Sequence variants of a minibinder against a Bifidobacterium putative nitroreductase

The surface this binder covers is made mostly of loops, with a few helical residues alongside, and it mixes charged, polar and hydrophobic side chains. It belongs to a putative nitroreductase TM1586 domain-containing protein from Bifidobacterium.

Target sequence, possibly a single domain: MKLSEATRVRHAVRRYTEEPIAQNVADELEEIILQCNTDGGLHMELKLNDPAAFDDYSTAYGVYKNARNLVIIVSDGTPDTDERCGYYGAQVLLKATQLGLDTAWIRQVDQPLAKGESESDEPLRFAIVLGYGVGHGHPHRSRDYDQVASVPEGMSAPDWFRNGVEVALLAPTSLGQQSFTFVLQSDGRTVEAKPGPSTCGYTDLGIAKYHFEIGAGPEAGFGWA

The binder has 82 residues and meets the target with two helices and a trailing loop.

Starting design: MSEEERRRRFKEAKKVIKILLKMDRTLYELRQKMKSGEATEEEKEFYKALRKAFIALQAAMLEEYPEFDFSDFNVLENEPDD

The predicted pose of the binder on its target:
Amino acid sequence: MKLSEATRVRHAVRRYTEEPIAQNVADELEEIILQCNTDGGLHMELKLNDPAAFDDYSTAYGVYKNARNLVIIVSDGTPDTDERCGYYGAQVLLKATQLGLDTAWIRQVDQPLAKGESESDEPLRFAIVLGYGVGHGHPHRSRDYDQVASVPEGMSAPDWFRNGVEVALLAPTSLGQQSFTFVLQSDGRTVEAKPGPSTCGYTDLGIAKYHFEIGAGPEAGFGWA
Amino acid sequence: MSEEERRRRFKEAKKVIKILLKMDRTLYELRQKMKSGEATEEEKEFYKALRKAFIALQAAMLEEYPEFDFSDFNVLENEPDD
């Protein structure tokens, strides 16, 4: 399927079958992970058929069924790294969707009150759960374009900007917040992407920025502010 | 479950998600104070307690309302309850 189609069919899936990921699919996942790690300066790691890898994640509360495959994503908790984790993690997320996998974005269950003591002492851990779902999930409820986007006074929104925003609204976000905003600058070519006041605000922004790029399309010729 | 029961449960879950969003906002603000060195020792202790409660409430919501998830809700700070 095309990347744009992947953004439309991808939904959060928490219940999985026991069907293993075939080696050729795993090889493609490793390839995109290697590329994204290189481009993003990250160390994302694929774990297959490893239920114990979930012990420190939200799945430890028993919400997920047969969660056994994941991509581990570690941020140092800085805005820049959180955003890069979201941006490049979203590339892996959507590649998995293109390969016919179901996914969910999860974060570490915060047990480290005893380990880290402060937020700044401990890296943030995210993960993408992946596998073959029992179902394929459902479209999430969404904010409207006008709630998350603006253009300069008197300007009509270019189609690429509107399309970018519409696809960004398909992105997964922490608590379903969609707290990001996109502001087209006065040159009509530069976009400011702004996080909301959330513990995952920069990670959500990175995910949304990659979705925005897909919606805007390769020929848009815009730049990020 | 009936359509009426589903609507009632959705309203209940929406209230819980609004609480979670307030907790998330407060955790964010405290974290900014801690990073800037402006947080008091009382604020640091409150942050630790609130973070623990935030995680526990998320788990409780998912357990109580398995038919919904966080992506089912688009809850704005000023959105009416009804």
């Amino acid at each position: 399927m095309k990347l744009s189609e992947a953004t439309r069919v991808r939904h959060a899936v928490r219940r999985y079958t026991e069907e293993p990921i075939a080696q050729n699919v795993a090889d493609e996942l490793e390839e995109i992970i290697l590329q994204c790690n290189t481009d993003g300066g990250l160390h994302m790691e694929l774990k297959l058929n490893d239920p114990a890898a979930f012990d420190d994640y939200s799945t430890a509360y028993g919400v997920y069924k047969n969660a056994r495959n994941l991509v581990i994503i570690v941020s140092d908790g800085t805005p820049d790294t959180d955003e890069r984790c979201g941006y490049y993690g979203a590339q892996v997320l959507l590649k998995a969707t293109q390969l016919g996998l179901d996914t969910a974005w999860i974060r570490q269950v915060d047990q480290p009150l005893a380990k880290g003591e402060s937020e700044s002492d401990e890296p943030l851990r995210f993960a993408i759960v992946l596998g073959y779902g029992v179902g394929h999930g459902h479209p999430h409820r969404s904010r409207d374009y006008d709630q998350v986007a603006s253009v300069p006074e008197g300007m009509s929104a270019p189609d690429w900007f509107r399309n970018g925003v519409e696809v960004a609204l398909l992105a997964p976000t922490s608590l379903g917040q969609q707290s990001f905003t996109f502001v087209l600058q006065s040159d009509g070519r530069t976009v400011e992407a702004k996080p909301g006041p959330s513990t995952c605000g920069y990670t959500d922004l990175g995910i949304a920025k990659y979705h925005f790029e897909i919606g805007a399309g390769p020929e848009a010729g815009f730049g990020w502010a | 479950m009936s359509e009426e029961e589903r609507r009632r449960r959705f309203k209940e879950a929406k209230k819980v998600i609004k609480i979670l969003l307030k907790m998330d906002r407060t955790l964010y603000e405290l974290r900014q104070k801690m990073k800037s060195g402006e947080a008091t020792e009382e604020e640091k202790e409150f942050y630790k307690a609130l973070r623990k409660a935030f995680i526990a409430l998320q788990a409780a919501m998912l357990e109580e309302y398995p038919e919904f998830d966080f992506s089912d809700f688009n809850v704005l700070e000023n959105e009416p309850d009804d």

All structures and outcomes here are computed predictions, with no binding measured. Each round mutates the best design so far and is compared with it. Target residues are labelled as such, and all others belong to the binder.

1. Tyr47 in helix 2 rests against target Glu119, and the backbone of loop residue Asp72 hydrogen-bonds to target Arg141. What follows from changing Tyr47 to Arg and Asp72 to Trp? Result: Computed binding goes down, and the pair is dropped. Arg47 forms a salt bridge with target Glu122, and Trp72 lies against target His140 and Arg141. However, Asp24 loses hydrogen bonds to target Gln177 and Ser198, which may outweigh these gains.

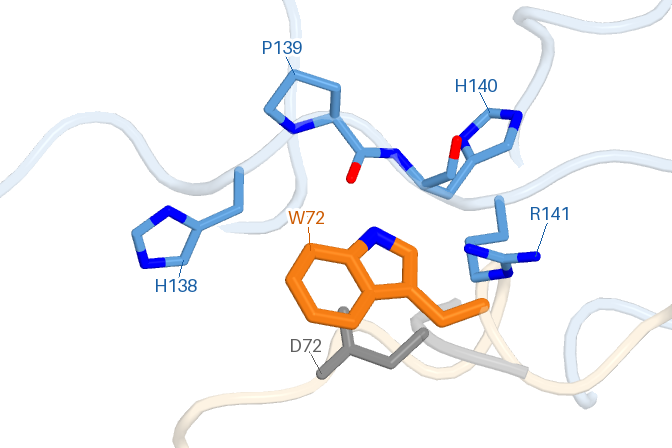
Asp72 to Trp near target His138, Pro139, His140 and Arg141, with the old side chain gray, the new one orange and target residues blue. Throughout, dashed lines are the polar contacts of just the one model drawn; the text counts only contacts that most of the models share.

2. Asn74 in the loop touches target Arg141 and hydrogen-bonds to the backbone of target Ser142. How does Asn74 to Thr compare? Result: The modelled interaction gets stronger, and Thr74 is kept. It bonds to the backbone of target Arg141 and Gly176 and fits against target Arg141, Ser142 and Gln178. Its short, branched side chain, carrying both a hydroxyl and a methyl, probably suits the space between two target loops.

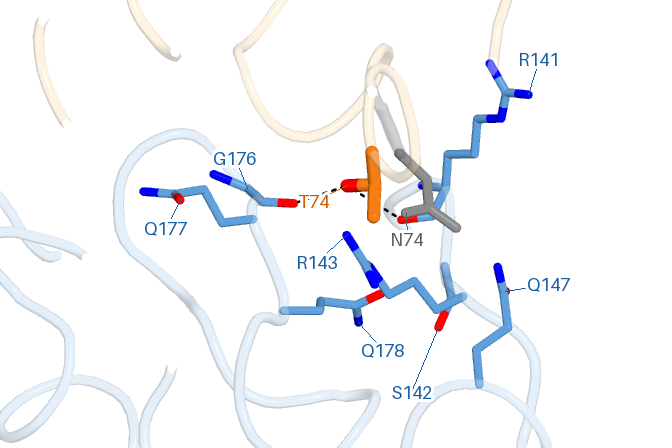
Asn74 to Thr among target Arg141, Ser142, Gly176 and Gln178.

3. Asp24 in helix 1 hydrogen-bonds to target Gln177, Ser198 and Thr199, while Ala59 in helix 2 grazes the target helix around Gly62. What is the effect of Asp24 to Tyr with Ala59 to Arg? Result: Computed binding falls sharply, and both are discarded. The binder cannot be placed reliably, so no new contacts can be read. A bulky ring may break the aspartate's polar network, or arginine may crowd the target helix.

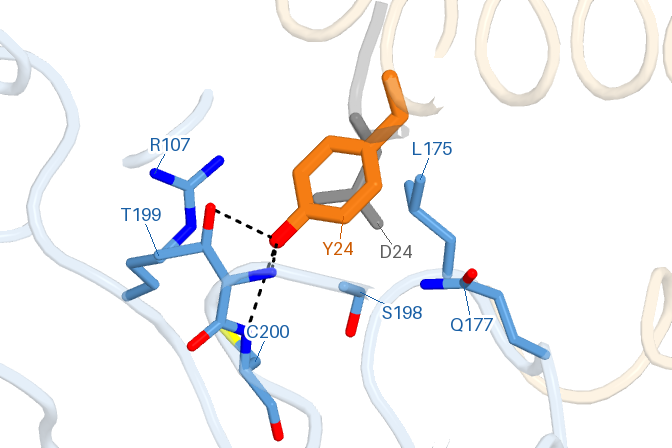
Asp24 to Tyr beside target Leu175, Gln177, Ser198 and Thr199.

4. Phe68 in the loop hydrogen-bonds through its backbone to target Arg14. What does Phe68 to Asp do? Result: It is expected to hurt, so Phe68 stays. Asp68 gains a salt bridge to target Arg14, but Asp69 loses its own, the binder shifts, and Ser71 loses its backbone bond to target Arg141. The neighbouring aspartates may compete for one arginine and displace the loop.

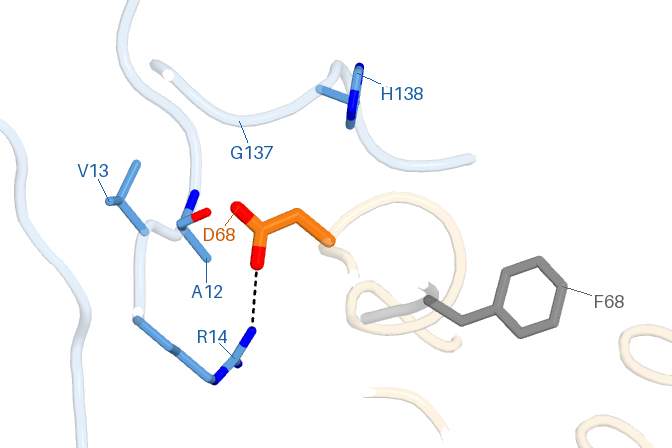
Phe68 to Asp near target Arg14 and His138, with the old binder laid onto the new pose.

5. Glu79, near the end of the loop, forms a salt bridge with target Arg141. How does Glu79 to Val fare? Result: Computed binding is about the same, and the mutation is not kept. Val79 finds no lasting partner, suggesting that this outlying charge pair contributes little.

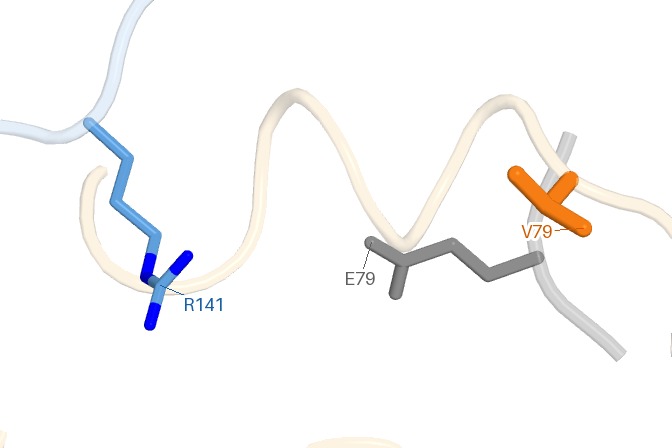
Glu79 to Val with target Arg141.

6. Lys44 in helix 2 brushes target Glu119, and the backbone of loop residue Pro66 bonds to target Arg14. What comes of Lys44 to Arg with Pro66 to Val? Result: The modelled interaction hardly changes, and neither is adopted. Arg44 makes no stable contact, while Val66 keeps the backbone bond, which apparently does not require proline.

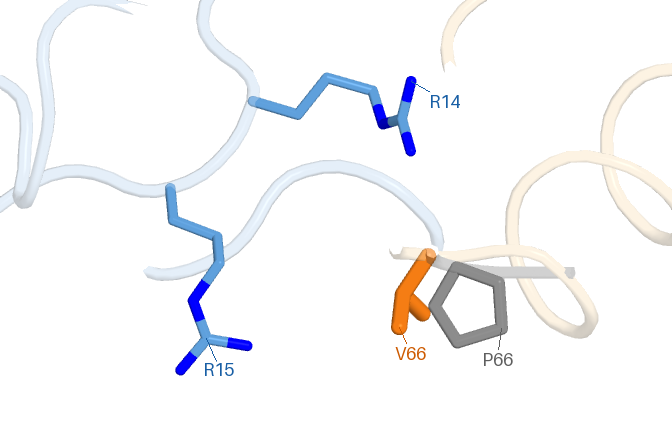
Pro66 to Val beside target Arg14 and Arg15.

7. In helix 1, Ile17 has no consistent partner, while Arg31 touches target Glu122 and bonds to its backbone. What happens on changing Ile17 to Trp and Arg31 to Gln? Result: The variant is superior by the score, and both carry forward. Trp17 hydrogen-bonds to the backbone of target Leu175, and Gln31 settles against target Thr199. Tryptophan's longer reach and ring NH could explain the gain, though neither mutation is tested alone.

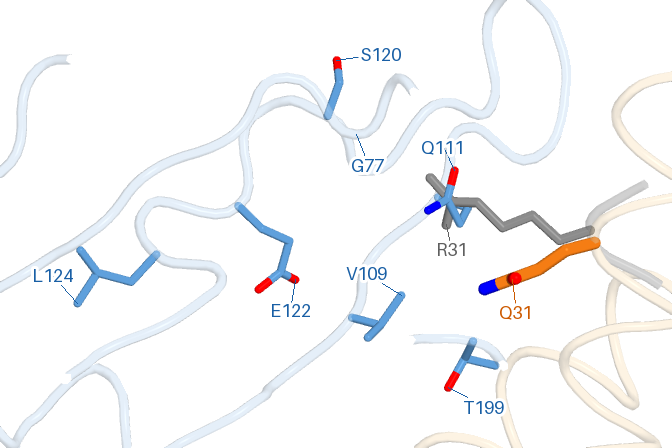
Arg31 to Gln among target Gly77, Glu122 and Thr199.

8. Phe54 in helix 2 presses on target Leu175, and Asp72 now hydrogen-bonds to target His138. How does the design respond to Phe54 to His with Asp72 to Lys? Result: The modelled interaction gets weaker, and the pair is set aside. The binder shifts, leaving His54 only skimming target Leu175 and Lys72 scarcely reaching target Arg141. Poorer hydrophobic cover, a positive charge beside a basic target loop, or both may be responsible.

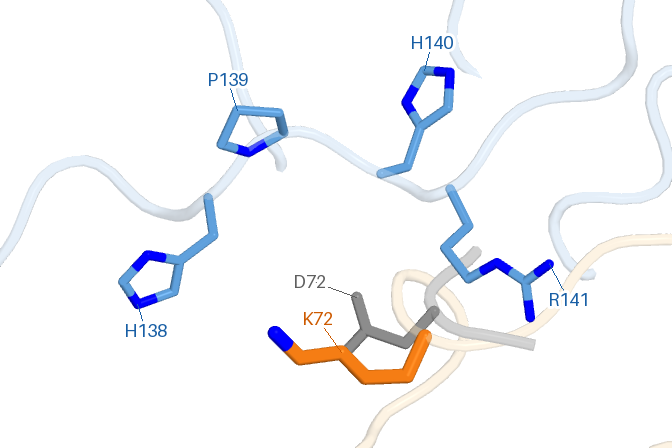
Asp72 to Lys alongside target residues His138 through Arg141.

9. Loop residue Phe70 also leans on target Leu175. What about Phe70 to Leu together with Asp72 to Glu, which lengthens the acid that meets target His138? Result: Computed binding goes down, so neither is retained. Leu70 still contacts target Leu175, but Glu72 lets go of target His138, and Phe68 and Asp69 lose their bonds to target Arg14. Side-chain length may therefore matter at position 72, even with the charge preserved.

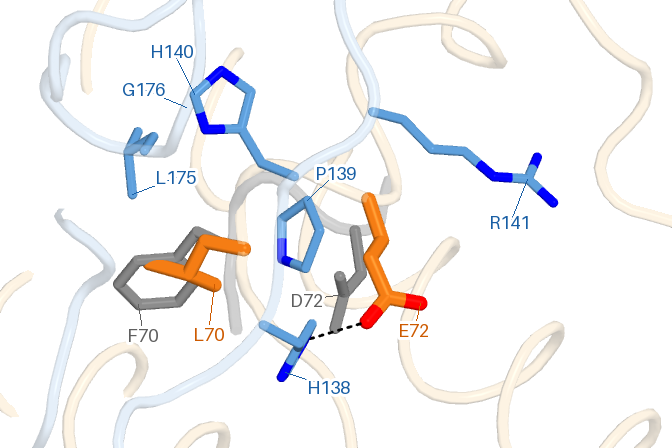
Asp72 to Glu and Phe70 to Leu near target His138, Arg141 and Leu175.

10. Glu63 in helix 2 lies against target Gly62, and loop residue Val75 lightly touches target Arg143 and Gln147. What do Glu63 to Leu and Val75 to Gly bring? Result: Computed binding goes up, making this the best design so far. Leu63 covers both Gly62 and Val63 of the target, while Gly75 has no regular contact. Leucine plausibly suits this nonpolar patch better than a carboxylate, although glycine's flexibility could also contribute.

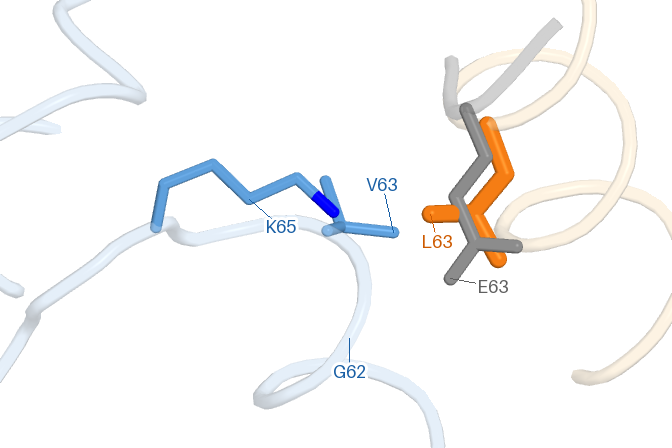
Glu63 to Leu facing target Gly62, Val63 and Lys65.

11. Tyr47 now lacks a steady partner, and Leu63 sits on target Gly62 and Val63. Where do Tyr47 to Phe and Leu63 to Asp leave the design? Result: It is roughly level by the score, and neither is kept. Phe47 just reaches target Glu122, and Asp63 only grazes target Gly62 and Lys65. Losing the leucine's packing has no clear cost here, which cautions against crediting it alone for round 10.

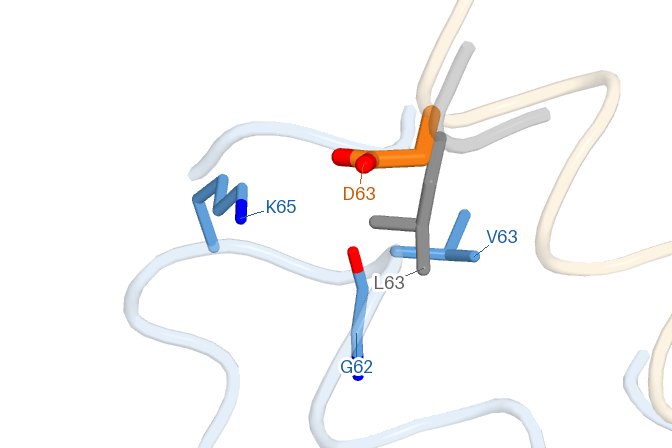
Leu63 to Asp next to target Gly62, Val63 and Lys65.

12. In helix 2, Arg51 forms a salt bridge with target Asp110, and Leu62 contacts target Arg14 and Val63. What is predicted for Arg51 to Tyr with Leu62 to Glu? Result: The pair is expected to make little difference and is not adopted. Tyr51 hydrogen-bonds to target Gln111 and the backbone of target Gln108. Glu62 keeps the leucine's contacts and adds a salt bridge to target Arg14, so gains and losses may cancel.

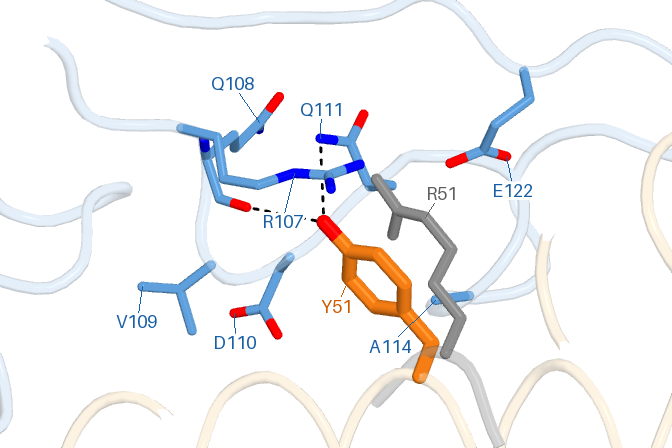
Arg51 to Tyr among target Gln108, Asp110, Gln111 and Ala114.

13. In the loop, Asp69 pairs with target Arg14 and Asp72 with target His138. How do Asp69 to Tyr and Asp72 to Arg perform? Result: The variant is inferior by the score, and both aspartates stay. The binder moves, with Tyr69 bonding backbone to backbone with target Arg141 and Arg72 holding no contact. Phe70 leaves target Leu175 and Ser71 leaves target His140, suggesting that one or both acids help position the loop.

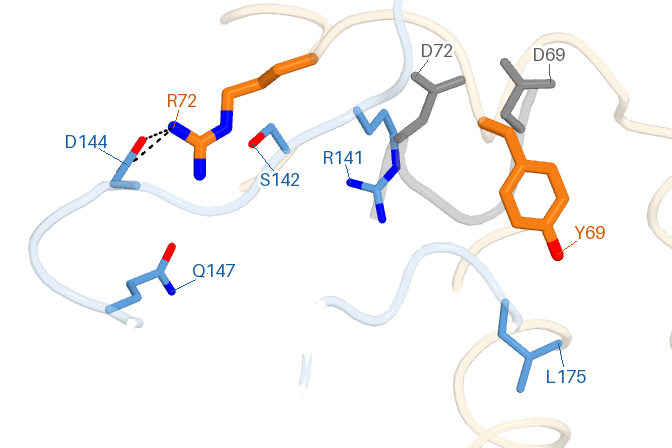
Asp69 to Tyr and Asp72 to Arg near target Arg141, Ser142 and Leu175, with the old binder laid onto the new pose.

14. Arg25 in helix 1 lies on target Pro197 and bonds to its backbone, while Phe70 touches target Leu175. What follows from Arg25 to Phe with Phe70 to Thr? Result: Computed binding holds about steady, and neither carries forward. Each replacement packs against the same partner as before. Position 70 seems to accept a smaller side chain, which points toward Glu72 as the likelier problem in round 9.

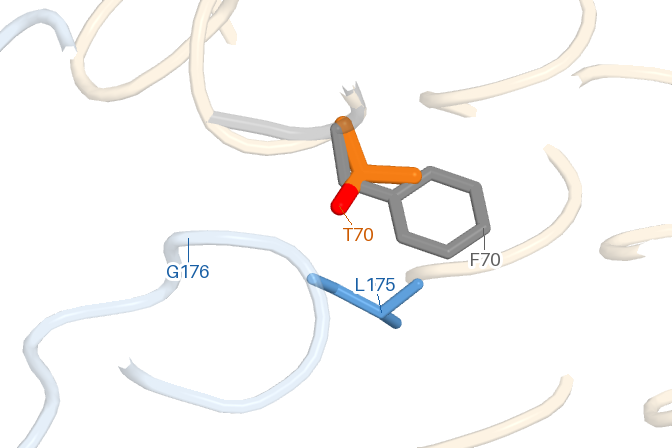
Phe70 to Thr beside target Leu175 and Gly176.

15. Leu20 in helix 1 is another neighbour of target Leu175. What does Leu20 to Phe do? Result: The modelled interaction is essentially unchanged, so Leu20 remains. Phe20 meets the same residue, and either hydrophobic side chain appears adequate.

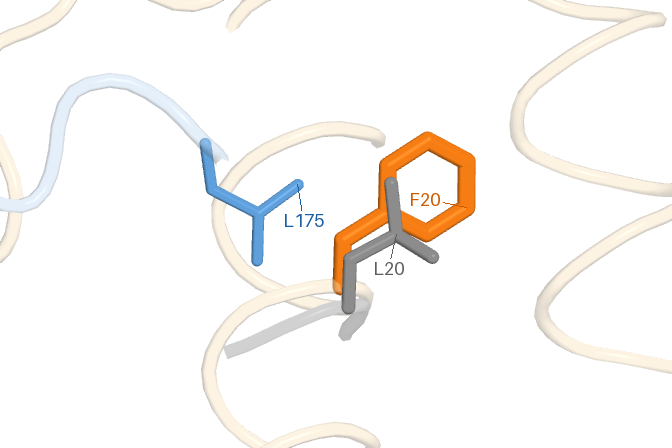
Leu20 to Phe with target Leu175.

16. Ser71 in the loop touches target His140 and shares a backbone hydrogen bond with target Arg141. How does Ser71 to Asn compare? Result: By the score the two are about equal, and Ser71 stays. Asn71 preserves both contacts, probably because another small polar residue leaves the main chain in place.

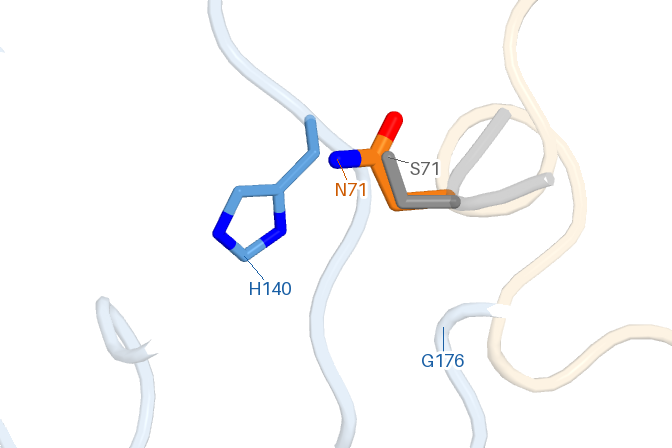
Ser71 to Asn near target His140 and Gly176.

17. Arg25 contacts target Pro197, and Ile55 in helix 2 rests on target Val109 and Asp110. What is the effect of Arg25 to Gln with Ile55 to Val? Result: Computed binding barely moves, and neither is kept. Gln25 only brushes target Pro197, and Val55 meets target Thr59 instead, so both positions appear tolerant.

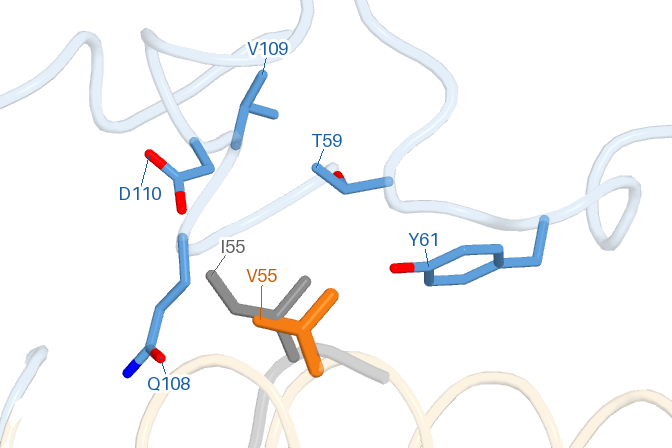
Ile55 to Val among target Thr59, Val109 and Asp110.

The best design overall comes from round 10 and carries Ile17 to Trp, Arg31 to Gln, Glu63 to Leu, Asn74 to Thr and Val75 to Gly. It is far superior to the start by the score, and its interface is predicted with confidence.

Final design: MSEEERRRRFKEAKKVWKILLKMDRTLYELQQKMKSGEATEEEKEFYKALRKAFIALQAAMLLEYPEFDFSDFTGLENEPDD

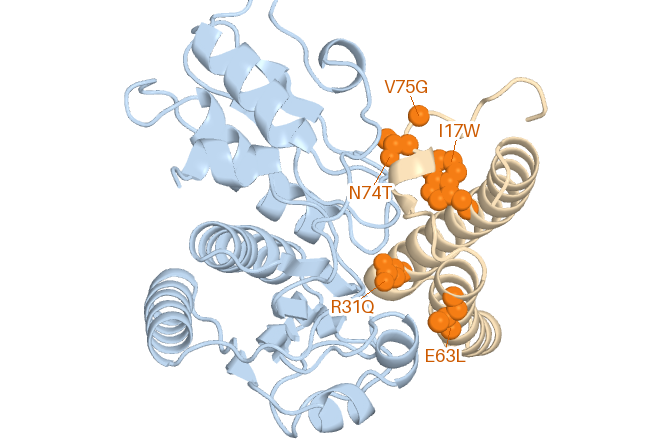
The whole final complex, with the target pale blue, the binder pale orange and side chains that differ from the start as orange spheres.

Against this target, the predictions favor hydrophobic cover for target Leu175, supplied by Leu20, Leu21, Phe54 and Phe70, beside a compact Asp24 that bonds to target Gln177, Ser198 and Thr199. In the binder's loop they favor short acids at positions 69 and 72, facing target Arg14 and His138, and a backbone bond from position 71 to target Arg141. Thr74, linking two target loops, is the only gain traced to a single mutation. Trp17 with Gln31, and Leu63 with Gly75, are favored as pairs, while positions 20, 25, 55, 70, 71 and 79 appear to allow some variation.

The predictions argue against aspartate at position 68 and, most strongly, against bulky residues at 24 and 59 together. Every variant replacing Asp72 also has weaker computed binding, including the one with histidine at position 54. Each of those carries a second mutation, so the blame is uncertain, but keeping both Asp72 and Phe54 is the better-supported choice.